# A helical minibinder against the Ig-like domain of PXDNL

## The starting design

We began with a 93-residue minibinder that laid its second and third helices against the target, an Ig-like C2-type domain of the human probable oxidoreductase PXDNL. The structures and binding effects we will look at, however plausible, were all computed rather than measured.

Target sequence: PKALAVFTQLPQDTSVEVGKNINISCHAQGEPQPIITWNKEGVQITESGKFHVDDEGTLTIYDAGFPDQGRYECVARNSFGLAVTNMFLT

Starting binder: SAEAALEELLAKIETVRRRVRAVRADTDDPVIRDRLDLLLEALAGLRAAAEEVREGGVDPQAVRLYTNNLSQAIAVFKDVREEAEEARRRRLN

Along helix 2, the binder's V31 and R35 rested on the target's loop around G42, while L38, E41 and A42 gathered around target L82. Binder R35, E41 and E52 formed salt bridges with target E73, R77 and K2, respectively, and binder L46 and A49 lay by target L4.

On helix 3, the binder's L65, Y66 and N69 surrounded target V6, with N69 also hydrogen bonding to the backbone of target A5 and F7. Further along, binder Q72, V76 and D79 covered the target's strand from V84 to N86, and D79 paired with target R71.

Every mutation was made in the binder, and each mutant was compared with the working design, the best one up to that point.

## D28T

With D28T, predicted recognition of the target continued essentially unaltered. Neither the aspartate nor the threonine at this loop position made lasting contact with the target, which fits the lack of effect. We kept D28.

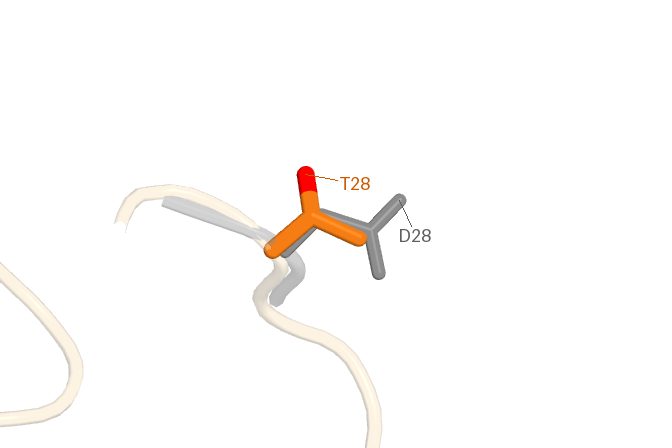
The D28T site, with the old side chain in gray and the new in orange; target residues, blue in these close-ups, are too distant to appear here. Each close-up shows one of several predicted models, with close polar atoms joined by dashes; some don't hold up in repeat predictions, and the text doesn't count them.

## A75G

Our calculations indicated that A75G favored complex formation. The alanine, on helix 3, had only grazed target N86, and the glycine made no steady contact. Losing a methyl group might have let the helix settle closer, but the contacts did not explain the gain. G75 entered the working design.

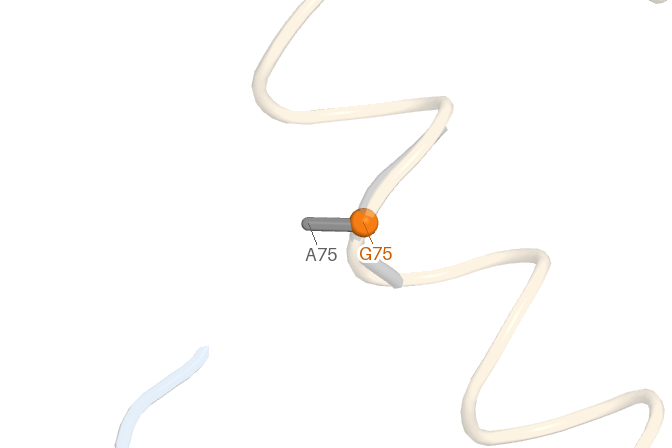
The A75G site, with no target residue near enough to draw.

## A42L and L46I

Together, A42L and L46I left the modelled hold on the target far looser. On helix 2, A42 had sat against target L82, and L46 had brushed target L4. The mutant adopted a different pose, with L42 against target L4 and V6, and I46 out of contact. Perhaps leucine was too large for alanine's place, though we could not separate the two mutations. Neither was kept.

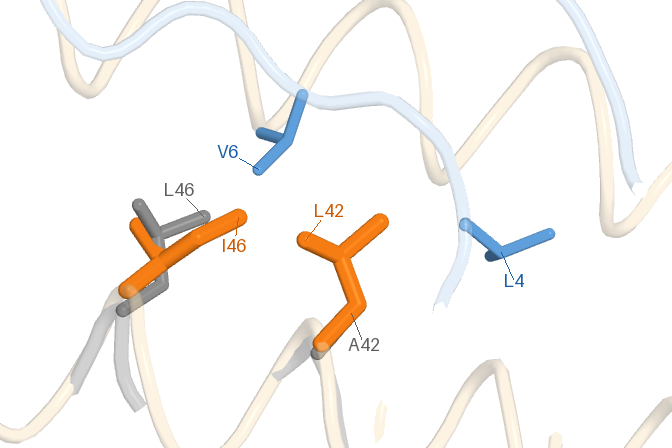
A42L and L46I near target L4 and V6, with the old binder laid onto the new pose.

## E83Q

Predicted binding worsened with E83Q. In the working design, this helix 3 glutamate formed a salt bridge with target R71. Glutamine, similar in size but uncharged, only skimmed target R71 and E41, and binder R35 lost its packing on target E41. The negative charge seemed to matter, and E83 stayed.

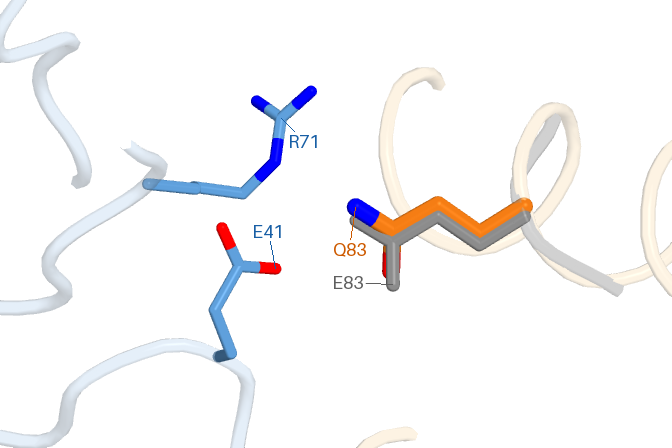
E83Q beside target E41 and R71.

## R35E and L39F

When R35E and L39F were made, computed recognition deteriorated sharply, and no reliable pose emerged. R35 had lain across target E41 and G42 and paired with target E73, while its helix 2 neighbor L39 had just reached target V84. A glutamate would be expected to repel that acidic patch, but the bulkier phenylalanine could also have contributed. We dropped both.

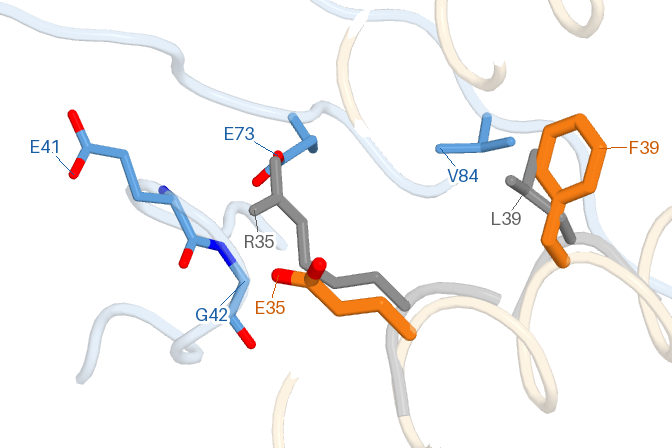
R35E and L39F laid onto the earlier pose, with target E41, G42, E73 and V84.

## E8R and V31N

The calculations indicated that E8R with V31N favored the complex. Position 8, on helix 1, stayed clear of the target with either residue. On helix 2, V31 had packed against target G42, whereas N31 hydrogen bonded to the backbone of target E41. Meanwhile, binder L38 lost contact with target V75.

A small amide suits the exposed backbone of a loop, so the new bond was an attractive explanation. But E8R also changed the binder's overall charge, and neither mutation was tried alone. Both joined G75 in the working design.

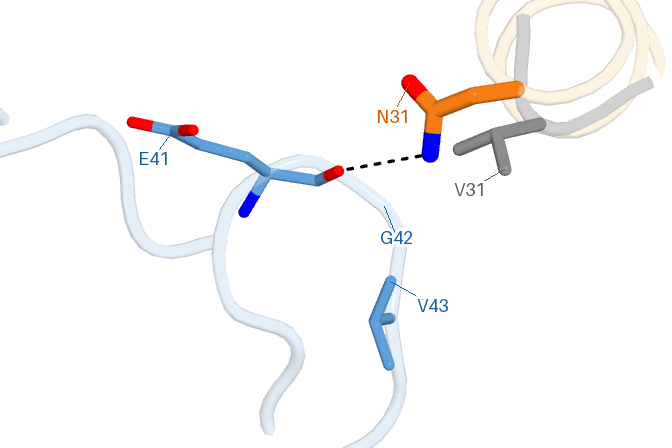
V31N beside target E41, G42 and V43.

## R35N

R35N left the predicted grip much weaker, with no dependable pose. Asparagine has neither the charge for the salt bridge to target E73 nor arginine's long stem to lay across target E41 and G42. So even without an added negative charge, replacing this arginine was very costly. We retained R35.

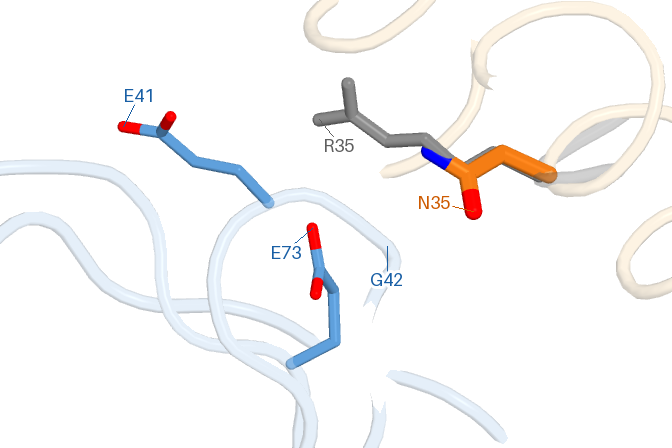
R35N laid onto the earlier pose, with target E41, G42 and E73.

## N31R

Modelled binding declined with N31R. You might expect arginine to do well near a target glutamate, but it merely hydrogen bonded to the backbone of target E41, as asparagine had. The contacts gave no clear reason for the decline, although a long, flexible side chain may cost more to hold in place. N31 remained.

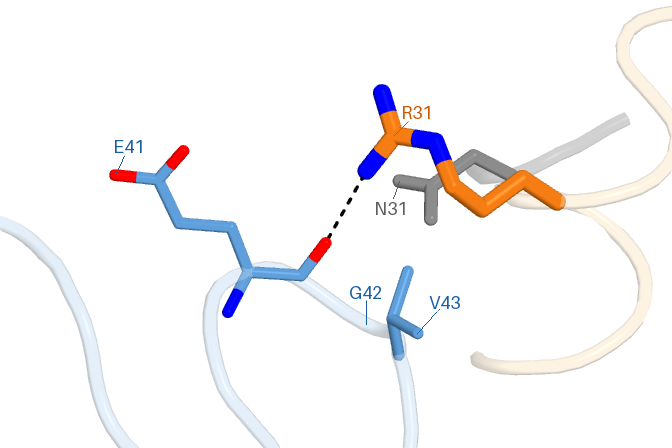
N31R beside target E41, G42 and V43.

## G45M

Once G45M was introduced, predicted recognition deteriorated. The glycine, on helix 2, had been in marginal contact with target L4 and F80, and methionine packed against target F80 and G81. Added contact did not mean a better fit, possibly because the helix already ran too close to this loop for a large side chain. We kept G45.

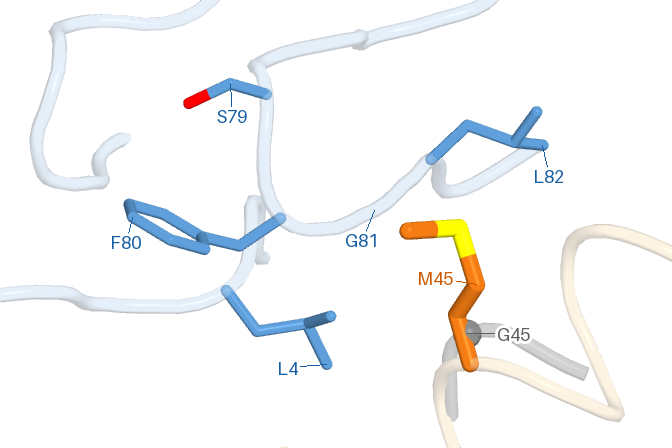
G45M among target L4, S79, F80, G81 and L82.

## N31R and N68W

Our calculations indicated that N31R with N68W strongly disfavored complex formation. On helix 3, N68 had scarcely reached target F7, whereas tryptophan spread over target F7, T8 and L10. But R31 now made no steady contact. Binder R35 left target E41 and G42 and came near the like-charged target R71. Binder Y66 lost target L4, while binder L38 picked up target V84.

N31R alone had been less damaging, which suggested that the tryptophan added to the loss, perhaps by shifting the binder. Neither mutation was carried forward.

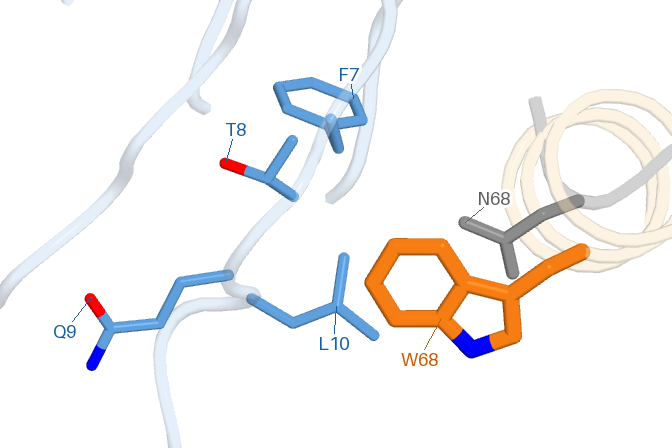
N68W against target F7, T8, Q9 and L10.

## N69E

N69E left the computed hold far looser, and the mutant could not be placed with confidence. From helix 3, N69 had packed on target V6 and hydrogen bonded to the backbone of target A5 and F7. An amide can both donate and accept hydrogen bonds. Glutamate is longer, charged and only an acceptor, so it probably could not match that backbone. N69 stayed.

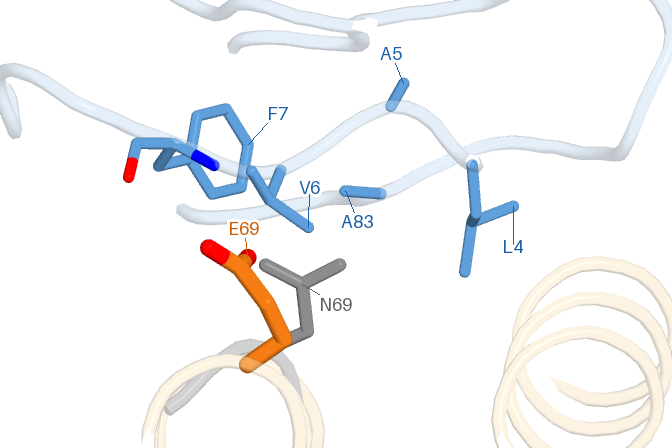
N69E laid onto the earlier pose, with target L4, A5, V6, F7 and A83.

## L65I

Predicted binding worsened greatly with L65I. The leucine, on helix 3, had packed against target V6, but isoleucine made no steady contact. Binder N69 also lost its hydrogen bond to target F7, and binder N31 its bond to target E41. The two residues are isomers, so shape was the likely issue: isoleucine branches closer to the backbone and presents a different surface. We kept L65.

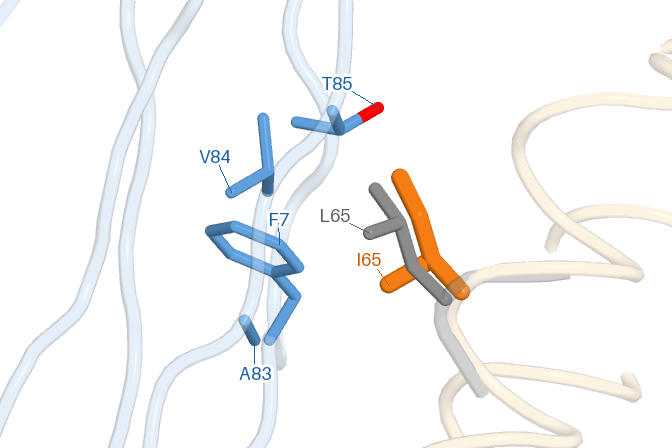
L65I with target F7, A83, V84 and T85, the old binder laid onto the new pose.

## A42M and G45S

With A42M and G45S, modelled recognition fell off steeply. M42 kept alanine's contact with target L82 and extended to A83 and V84. S45 packed on target G81, where glycine had only brushed L4 and F80, and binder L38 gained target V84. Yet the salt bridge from binder E52 to target K2 disappeared, as did the bond from binder N69 to target F7.

Extra bulk on helix 2 may have wedged the partners apart, though we could not say which mutation mattered more. Both were discarded.

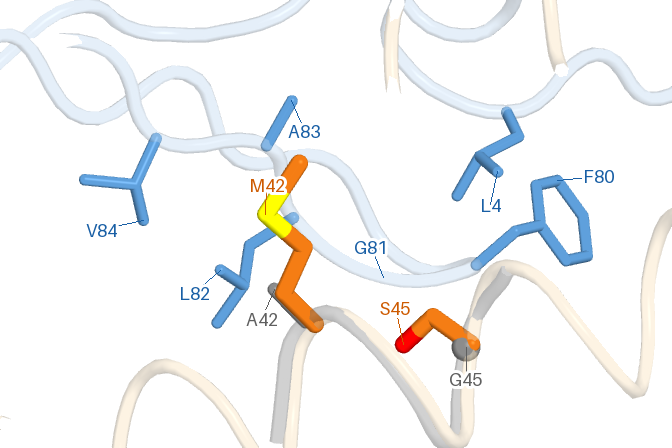
A42M and G45S with target L4, F80, G81, L82, A83 and V84.

## N69M

The calculations indicated that N69M heavily disfavored the complex, and they gave no trustworthy pose. Methionine might suit the hydrophobic target V6, but it cannot reproduce asparagine's hydrogen bonds to the backbone of target A5 and F7. Hydrophobic packing was apparently no substitute, and we retained N69.

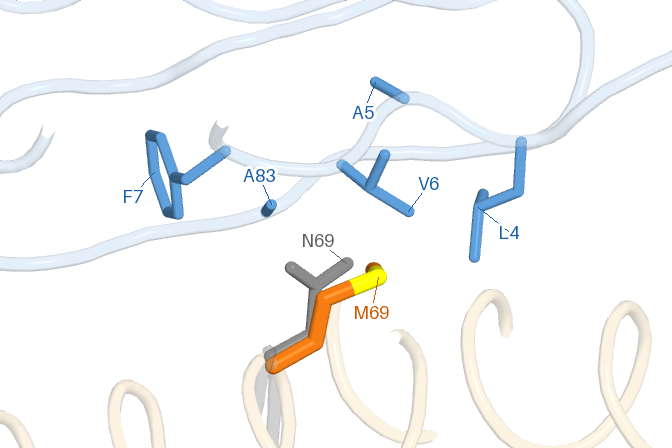
N69M laid onto the earlier pose, with target L4, A5, V6, F7 and A83.

## N69T

N69T made the predicted hold much weaker, again without a credible pose. Threonine can donate and accept hydrogen bonds, but it is shorter and branched, and its hydroxyl probably could not bridge target A5 and F7. Taken with glutamate and methionine, this pointed to a need for both the reach and the chemistry of asparagine. N69 remained.

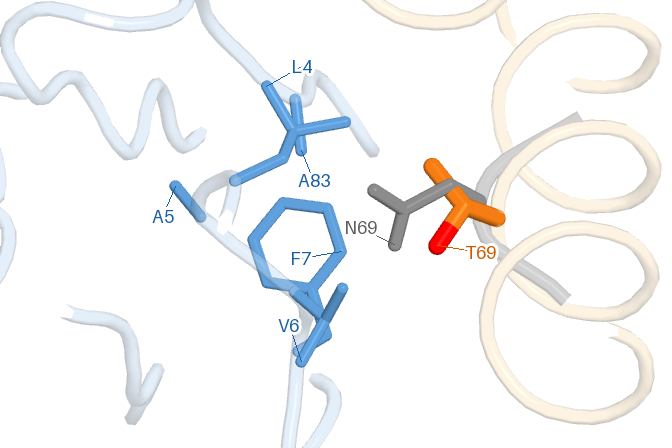
N69T laid onto the earlier pose, with target L4, A5, V6, F7 and A83.

## E41Q and G45K

Computed binding worsened markedly with E41Q and G45K. The binder's E41, on helix 2, had paired with target R77 and packed on target L82. The pose changed: Q41 hydrogen bonded to the backbone of target K2, and K45 had no lasting contact, lacking even glycine's light touch on target L4 and F80. The lost salt bridge, the bulky lysine or both could have been responsible. We kept neither mutation.

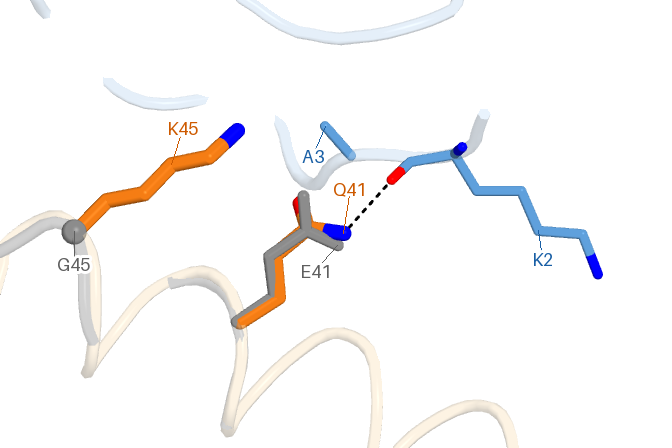
E41Q and G45K with target K2 and A3, the old binder laid onto the new pose.

## The final design

The best design overall carried E8R, V31N and A75G. It was predicted to bind far better than the starting design, with a confidently modelled interface.

Final binder: SAEAALERLLAKIETVRRRVRAVRADTDDPNIRDRLDLLLEALAGLRAAAEEVREGGVDPQAVRLYTNNLSQAIGVFKDVREEAEEARRRRLN

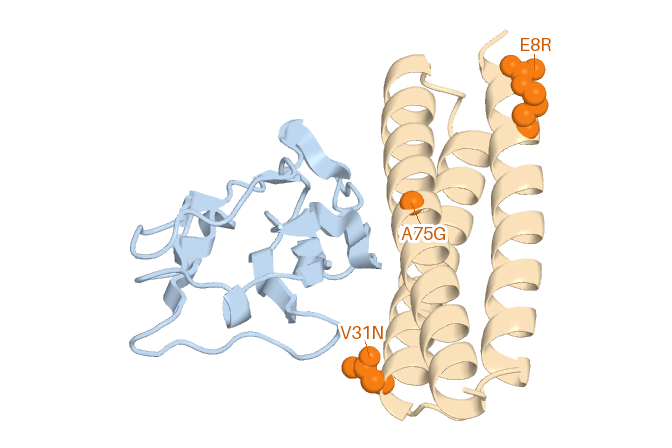
The final complex, with the target in pale blue, the binder in pale orange and the side chains that differ from the start as orange spheres.

## What this target wants from a binder

On helix 3, the predictions favored asparagine at 69 for the backbone of target A5 and F7, leucine at 65 for target V6, and glutamate at 83 near target R71. Glycine was preferred to alanine at 75, for unclear reasons. Binder Y66, Q72, V76 and D79 also carried the interface, but were never varied.

On helix 2, they favored arginine at 35 for the acidic patch of target E41 and E73, and asparagine over arginine at 31. Small residues appeared to suit 42 and 45, although 42 was only changed alongside other positions. The salt bridges from binder E41 and E52 to target R77 and K2 looked worth preserving, but neither was tested in isolation.

Above all, the predictions argued against replacing binder R35, L65 or N69, even with a similar residue, and against adding bulk where helix 2 passes target F80 to L82. Larger side chains often gained contacts of their own while the complex as a whole was predicted to suffer.